Tutorial: a minibinder against an Erythrobacter HTH marR-type domain

The target surface covered by this binder is a mostly greasy patch, edged with small residues and a few polar groups. It belongs to an HTH marR-type domain-containing protein from Erythrobacter. The binder is a 91-residue minibinder built from three helices. All structures and outcomes below were computed, not measured, and whether any of these designs really binds is unknown.

Target sequence: MQSFLQNSFPGASFESEKGTTPLSTLKKRDAALSGALGLTTCLKPEAALMLELYEAGKEGRAVTVSVLGLTGGIAPTTTLRYLEALQKKGAVRRIAHKTDHRMTYVELTESAQAAMDAAFGG
Starting design: SEAALRFLISRARGYVQNFAEHVDDEARNGPPADPEVLSLFDQLYSFLSRMVARYGEELRRIGALEEARRLMRRIRRLRRRFERLLREAAQ

Folding the sequences together gives this model.
């Protein structure tokens, strides 16, 4: 089961390794509320983007700006605006693709990773 | 259950609309470069396809079967459009 489907369509997957984590609980509650309201997420865009980056990092996945906005359910111009704000705060960094300058990877900084681990580590 | 199917369709509707907005943006603002996006289209399509195959009768009873099929068709069209944009970007 792909991470996107598991996170975005709770109830379509029953996979759980061992019990409930704080992150999985938050994502399930956001999805439930969002679905009731006809939204993709009720989180502020900064939080939604940070959670997507955190999840991808735990899975060892590189994430481009395009994929991040799609999986996060955040409109494209909003995604770019909030990534820029997060970068200025020192929470994320952009990494240019070695061979295609139009592809930009995004990841959490070490300090942001540590903060997310403290909040959601389990 | 009927409530669970309505919920899943509503979420799919939202993501298909968001995908459409991203394809439009990439068409306007620069050629797309990330083929991983095709995988996301395929995942969403496959999810809806499995839901229709397994729950088609229930979807029909709650009046959601046609919407599910429309969403699947729209994903296919968006995927073809994104593939063209990728090919143009590779030139």
């Amino acid at each position: 089961m792909q991470s996107f489907l598991q996170n975005s369509f709770p109830g379509a997957s029953f996979e759980s390794e061992k019990g409930t984590t704080p992150l999985s609980t938050l994502k399930k509650r956001d999805a439930a509320l969002s679905g009731a309201l006809g939204l993709t997420t009720c989180l502020k865009p900064e939080a939604a983007l940070m959670l997507e980056l955190y999840e991808a990092g735990k899975e060892g996945r590189a994430v481009t700006v395009s994929v991040l906005g799609l999986t996060g359910g955040i409109a494209p111009t909003t995604t770019l605006r909030y990534l820029e704000a997060l970068q200025k705060k020192g929470a994320v960094r952009r990494i240019a693709h070695k061979t295609d300058h139009r592809m930009t990877y995004v990841e959490l900084t070490e300090s942001a990773q540590a903060a997310m681990d403290a909040a959601f580590g389990g | 259950s009927e409530a669970a199917l309505r919920f899943l369709i509503s979420r799919a509707r939202g993501y298909v609309q968001n995908f459409a907005e991203h394809v439009d943006d990439e068409a306007r603002n620069g050629p797309p470069a990330d083929p991983e996006v095709l995988s996301l289209f395929d995942q969403l399509y496959s999810f809806l396809s499995r839901m229709v195959a397994r729950y088609g009768e229930e979807l029909r009873r709650i009046g959601a079967l046609e919407e599910a099929r429309r969403l699947m068709r729209r994903i296919r069209r968006l995927r073809r459009r994104f593939e063209r944009l990728l090919r143009e970007a590779a030139q």

On the target, F4, L5, F9 and A12 lie near the start of the chain, A31, A32 and G35 on a helix further along, and V67, L70 and P76 on or beside the helices that follow. The binder meets them chiefly with helices 1 and 2, while a loop and the end of helix 3 reach target R102 and M103. In each trial, substitutions were made in the best design so far, the incumbent. The first incumbent is the starting design.

Trial 1. The substitutions were N to D at position 18, L to E at position 44 and F to M at position 47. Predicted binding was much weaker, so the starting design stayed the incumbent. In helix 1, the N18 side chain had hydrogen-bonded to the backbone of target G69 and rested against G73. In helix 2, L44 had touched target F9, and F47 had covered L5, F9 and A12. The variant had no dependable predicted pose, so its new contacts cannot be read. Two of the changes add negative charge, one of them facing greasy F9, which may have hurt, but the trial cannot separate the three.

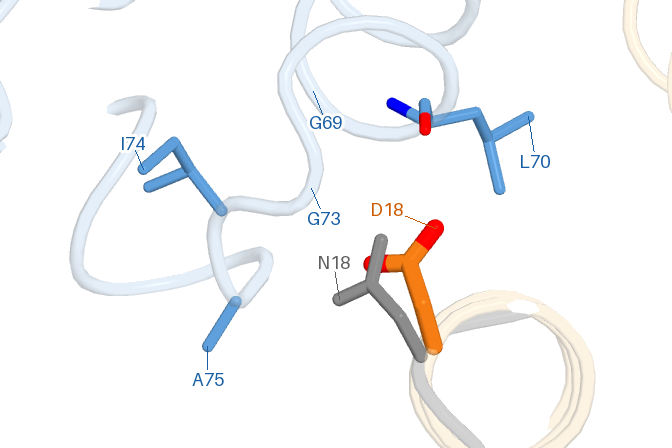
N to D at position 18, laid onto the earlier design's pose, with the old side chain in gray, the new one in orange and target residues G69, L70, G73, I74 and A75 in blue. Each close-up shows one of several predicted models, with close polar atoms joined by dashes; some don't hold up in repeat predictions, and the text doesn't count them.

Trial 2. H to R at position 22, in helix 1, made predicted binding much weaker, and the incumbent was kept. H22 had nestled against target G69, L70 and P76, and its side chain had hydrogen-bonded to the backbone of I74. With R22 the model settled on no reliable arrangement. A likely reason is that arginine brings a full positive charge to a largely nonpolar site.

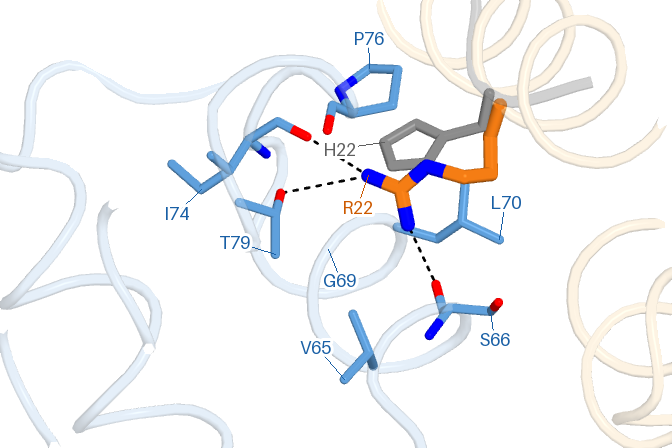
H to R at position 22, with target residues V65, S66, G69, L70, I74, P76 and T79.

Trial 3. The same position was changed from H to W. Predicted binding was stronger than the incumbent's, and the W22 design replaced it. W22 kept the hydrogen bond to the backbone of target I74 and the contacts with G69, L70 and P76, and added V65, S66, A75 and T79. Elsewhere, N18 gained a hydrogen bond to the backbone of A75, while E26 lost its bond to S66. The gain probably reflects tryptophan's large aromatic surface, which covers more of this greasy site than histidine can.

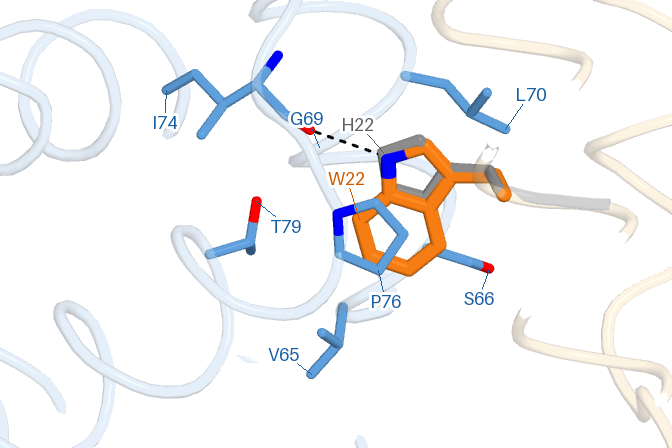
H to W at position 22, with target residues V65, S66, G69, L70, I74, P76 and T79.

Trial 4. D to N at position 34, L to G at position 40 and F to I at position 47 were tried together. The result was much weaker predicted binding, and the W22 design remained the incumbent. In the loop, D34 had hydrogen-bonded to target T64 and touched M103. In helix 2, L40 had lain against M1, V67, L70 and T71, and F47 against L5, F9 and A12. No trustworthy pose emerged for the variant. Glycine at 40 removes a whole greasy side chain, a plausible source of trouble, but the substitutions were not tested apart here.

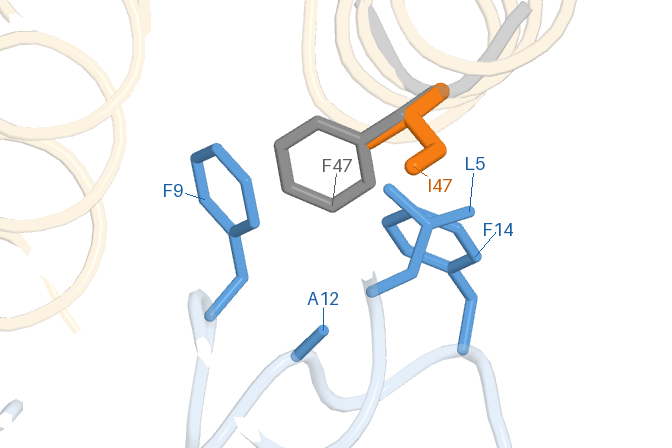
F to I at position 47, laid onto the earlier design's pose, with target residues L5, F9, A12 and F14.

Trial 5. F to L at position 7, in helix 1, gave stronger predicted binding, and the L7 design became the incumbent. F7 had met target P10, A31, A32 and G35; L7 met A32, G35 and A36. Around it, S10 gained a hydrogen bond to the backbone of G35, and R11 gained one to S34. Perhaps the smaller leucine sits more easily beside these small target residues, though the contacts do not prove it.

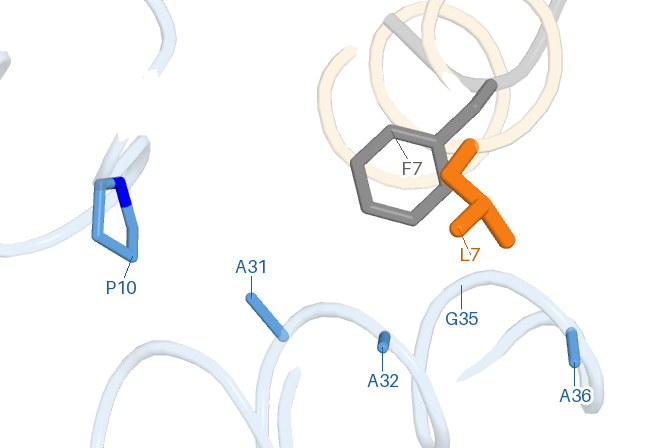
F to L at position 7, with target residues P10, A31, A32, G35 and A36.

Trial 6. This trial combined R to D at position 11, L to I at position 44 and A to L at position 89. Predicted binding was much weaker, so the L7 design was retained. The R11 side chain had hydrogen-bonded to S34 and to the backbone of S8 and T40 on the target, while lying along F9 and A31. L44 had touched F9, and A89, in helix 3, had only grazed R102. The variant's pose was not dependable. Swapping a long positive side chain for a short negative one at 11 may have cost those bonds, but the blame cannot be assigned.

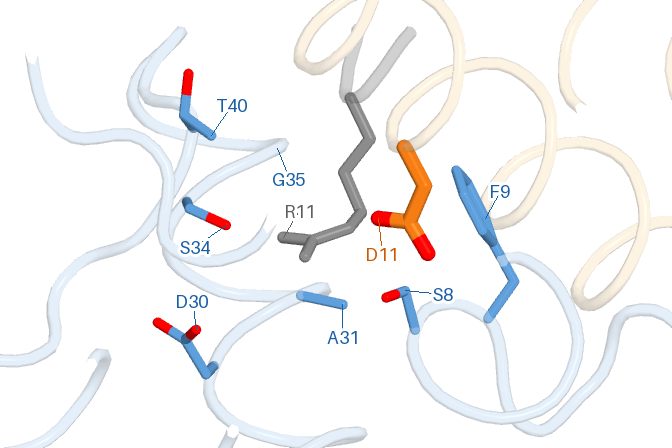
R to D at position 11, with target residues S8, F9, D30, A31, S34, G35 and T40.

Trial 7. Y to F at position 15, D to Y at position 25 and E to R at position 58 together produced stronger predicted binding than the incumbent's, and all three were carried forward. In helix 1, Y15 had hydrogen-bonded to target S8 and to the backbone of T71. F15 gave up both bonds but stayed against F4, S8, F9 and G73 and added T40. Y25 kept D25's contact with P76 and reached L80 as well. Position 58, in helix 2, had no steady target contact before or after. Extra greasy contact at 25 may have helped, but the gain belongs to the set.

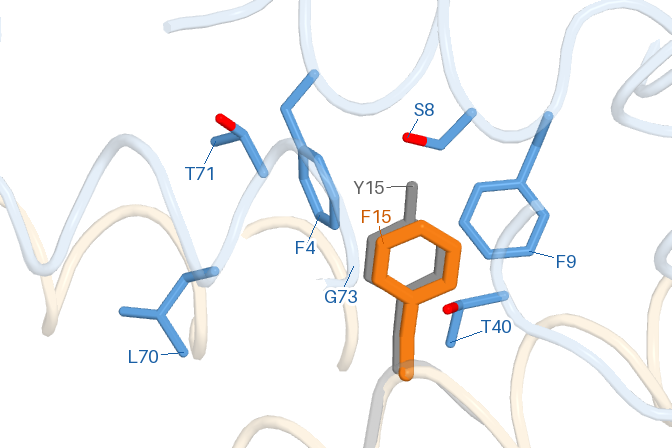
Y to F at position 15, with target residues F4, S8, F9, T40, L70, T71 and G73.

Trial 8. M to F at position 51, in helix 2, left predicted binding about the same, and the incumbent from trial 7 stayed. M51 had made only slight contact with target F14, and F51 made none that held. Q43 also lost a hydrogen bond to the backbone of M1. The position seems to lie at the margin of the interface, which would explain the small effect.

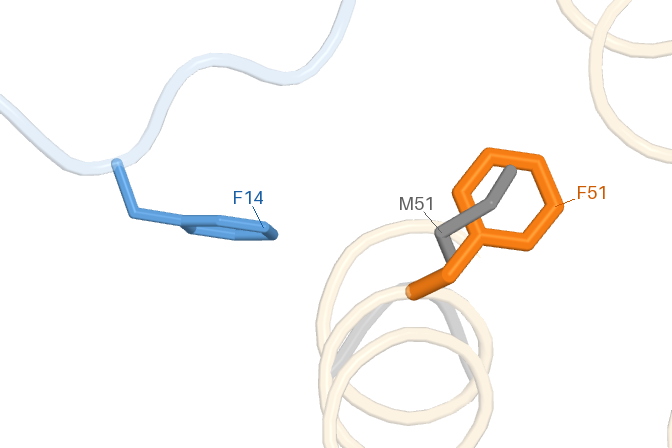
M to F at position 51, with target residue F14.

Trial 9. When A89 in helix 3 was changed from A to Q, predicted binding was level with the incumbent's, which was not replaced. The backbone of A89 had hydrogen-bonded to target R102, whereas Q89 merely brushed it. Nearby, P32 came to rest on R102 and E36 formed a salt bridge with R61, while A33 lost M103. These gains and losses may roughly cancel.

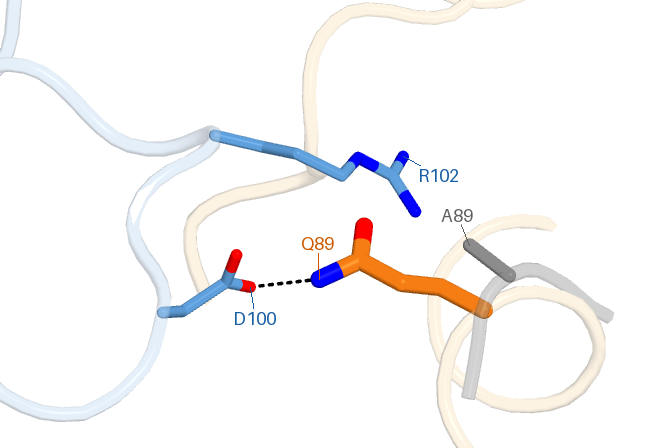
A to Q at position 89, with target residues D100 and R102.

Trial 10. E to D at position 21, in helix 1, brought no real change in predicted binding, and the incumbent held. E21 had lightly touched target A75 and P76; D21 touched only P76. R11 gained a salt bridge with D30, while E36 and Q43 lost contacts with M1. Both residues are acidic and differ only in length, so a small effect at such a lightly used position is unsurprising.

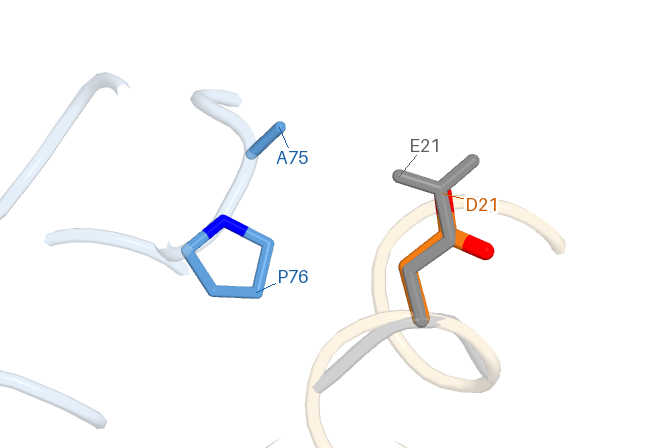
E to D at position 21, with target residues A75 and P76.

Trial 11. R to N at position 11, Y to V at position 25 and M to I at position 51 were made together. Predicted binding was weaker, and the incumbent was kept. N11 still touched target F9 and hydrogen-bonded to the backbone of A31 and G35, but R11's bonds to S34 and to the backbone of S8 and T40 were gone. V25 kept P76 and lost L80, while I51 grazed F14 as M51 had. Shorter side chains at 11 and 25 reach less of the target, which may account for the drop, though their shares are unknown.

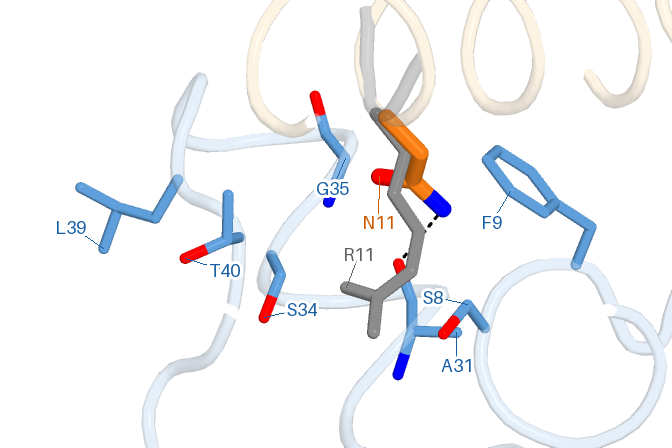
R to N at position 11, with target residues S8, F9, A31, S34, G35, L39 and T40.

Trial 12. The substitutions were A to M at position 33, F to L at position 47 and A to W at position 89. Predicted binding matched the incumbent's, and nothing was carried forward. M33, in the loop, touched target M103 more lightly than A33 had. L47 held L5 and F9 but lost A12 and F14. W89 lay against R102 in place of the former backbone hydrogen bond. E36 also gained a salt bridge with R61. Leucine is still greasy, which may be enough at 47.

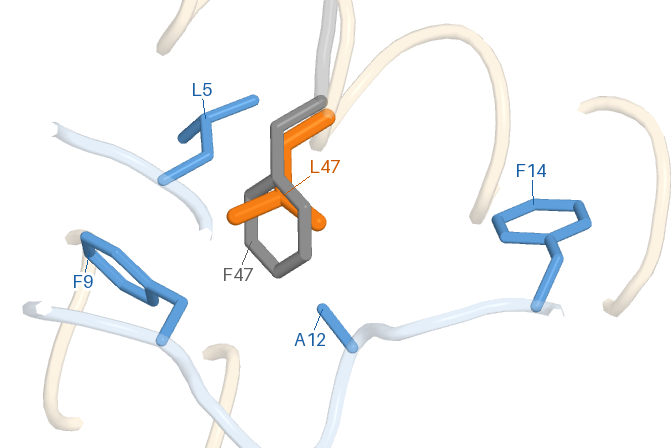
F to L at position 47, with target residues L5, F9, A12 and F14.

Trial 13. D to N at position 34, in the loop, was tested alone. Predicted binding was about the same, so the incumbent stayed. Like D34, N34 hydrogen-bonded to target T64 and touched T64 and M103. The negative charge therefore seems unnecessary here, and this substitution is unlikely to explain the result of trial 4 by itself.

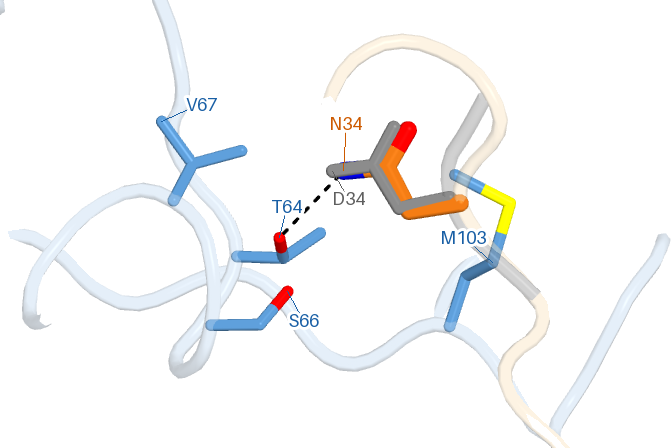
D to N at position 34, with target residues T64, S66, V67 and M103.

Trial 14. W to N at position 22 made predicted binding much weaker, and the incumbent was kept. W22 had covered target V65, S66, G69, L70, A75, P76 and T79 and bonded to the backbone of I74; N22 kept only L70 and P76. N18 lost its bonds to the backbone of I74 and A75 too. New polar contacts, including E26 with S66, did not make up for this. Asparagine is small and polar, a poor substitute for a broad aromatic surface.

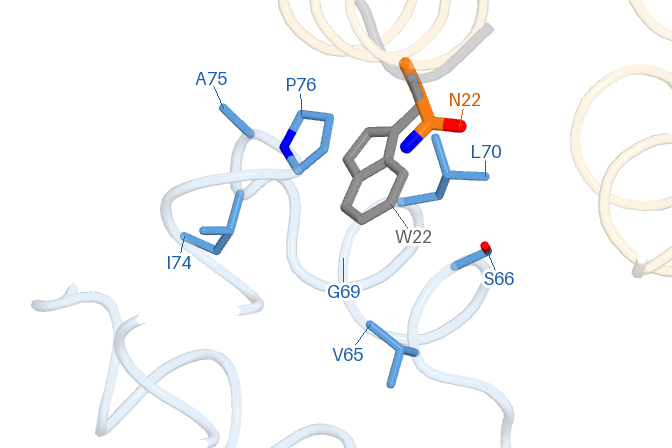
W to N at position 22, with target residues V65, S66, G69, L70, I74, A75 and P76.

Trial 15. L to K at position 7, E to Q at position 36 and L to Q at position 40 were combined. Predicted binding stayed about the same, and the incumbent was not replaced. K7 kept target G35 but lost A36. Q36 only skimmed V67 and lost M1, and Q40 held V67 and T71 but lost M1, F4 and L70. In return, R11 formed a salt bridge with D30 and touched S34 and T40. That may have offset the losses, but the contacts do not settle it.

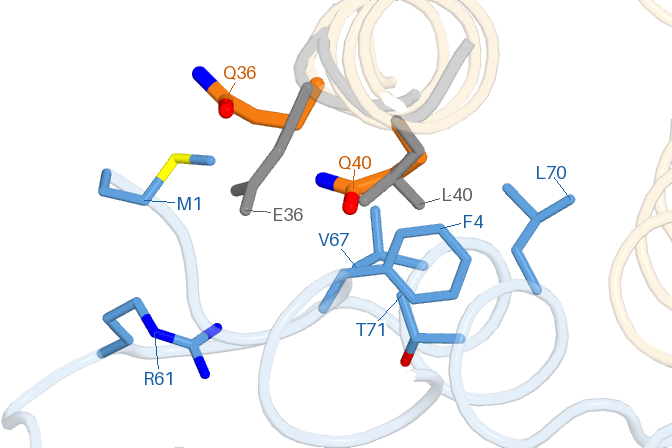
L to Q at position 40 and E to Q at position 36, with target residues M1, F4, R61, V67, L70 and T71.

Trial 16. F to Y at position 47, in helix 2, left predicted binding essentially unchanged, and the incumbent remained. Y47 met the same target residues as F47: L5, F9, A12 and F14. L8 lost F9 and E36 lost M1. Tyrosine keeps the aromatic ring, which fits the similar contacts.

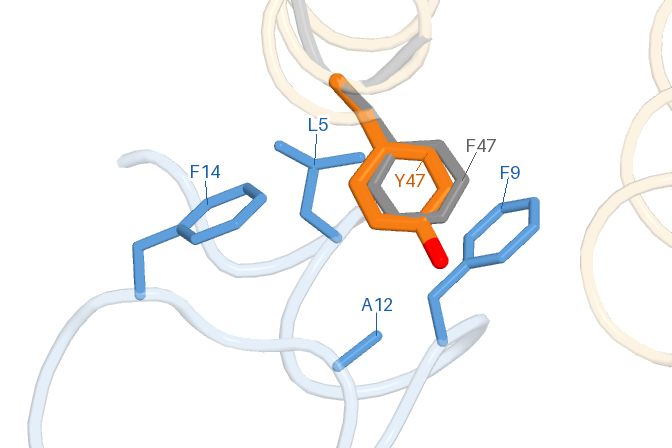
F to Y at position 47, with target residues L5, F9, A12 and F14.

Trial 17. F to A at the same position also gave predicted binding on a par with the incumbent's, which stayed in place. A47 only skimmed target L5 and F9, R11 lost its contact with F9, and R50 lost F14. The contacts do not explain why so much lost surface cost so little.

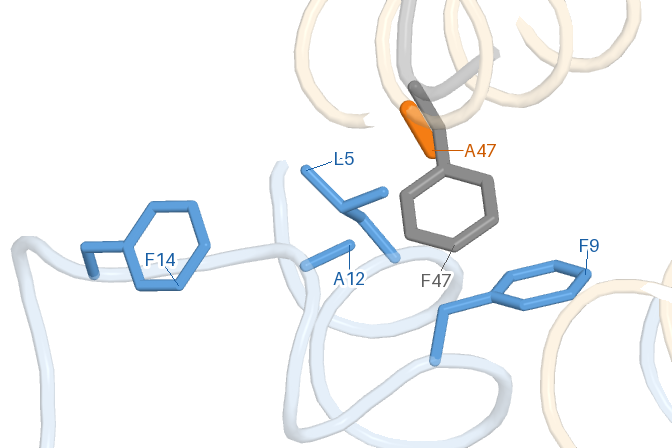
F to A at position 47, with target residues L5, F9, A12 and F14.

Trial 18. A to G at position 89 made little difference to predicted binding, and the incumbent was kept. G89 preserved the hydrogen bond to target R102. The binder's backbone makes that bond, so losing the small side chain need not disturb it. E36 lost its contact with M1.

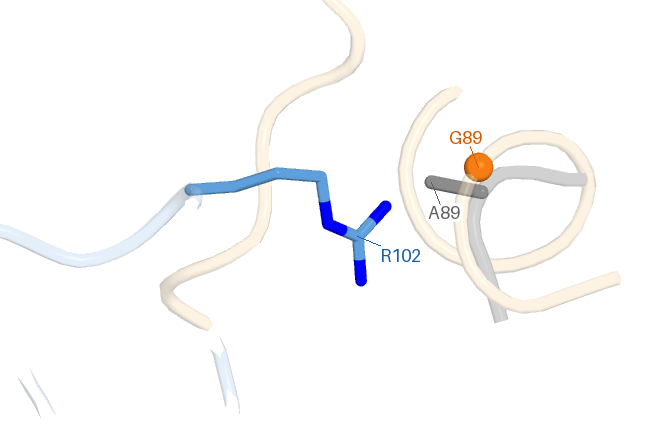
A to G at position 89, with target residue R102.

The best design overall was therefore the one from trial 7. It carries W22, L7, F15, Y25 and R58, and its predicted binding is much stronger than the starting design's.

Final design: SEAALRLLISRARGFVQNFAEWVDYEARNGPPADPEVLSLFDQLYSFLSRMVARYGERLRRIGALEEARRLMRRIRRLRRRFERLLREAAQ

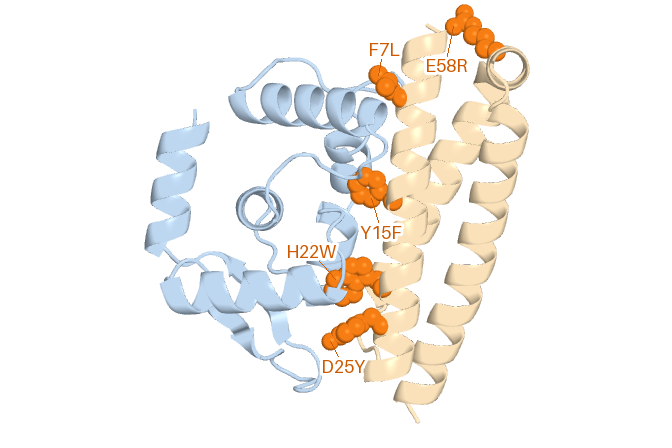
The whole final complex, with the target in pale blue, the binder in pale orange and the side chains that differ from the start as orange spheres.

What this target wants from a binder, as far as the predictions show, is above all a broad aromatic side chain at position 22, against target V65, G69, L70, A75 and P76. Tryptophan was favored over histidine, while arginine and asparagine fared much worse, so charge and small polar groups are best avoided there. At position 7, beside A32, G35 and A36, leucine was favored over phenylalanine; lysine was tolerated, but only in a combined trial. Phenylalanine at 15, against F4 and F9, and tyrosine at 25, against P76 and L80, came in with a stronger set, so their separate worth is unproven.

Arginine at 11 is worth keeping for its reach to S8, S34 and T40, since both trials that replaced it did worse, though always with other changes. Similar caution applies to N18 and L44, which were changed only in groups that did much worse. At 40, a greasy residue suits V67 and L70; glutamine was tolerated in company, and glycine appeared only in a much weaker group. Position 34 accepts aspartate or asparagine. Positions 47 and 89 look forgiving: at 47, tyrosine and even alanine changed little, as did glutamine and glycine at 89. The predictions thus favor spending effort on the greasy site around 22 before polishing the edges.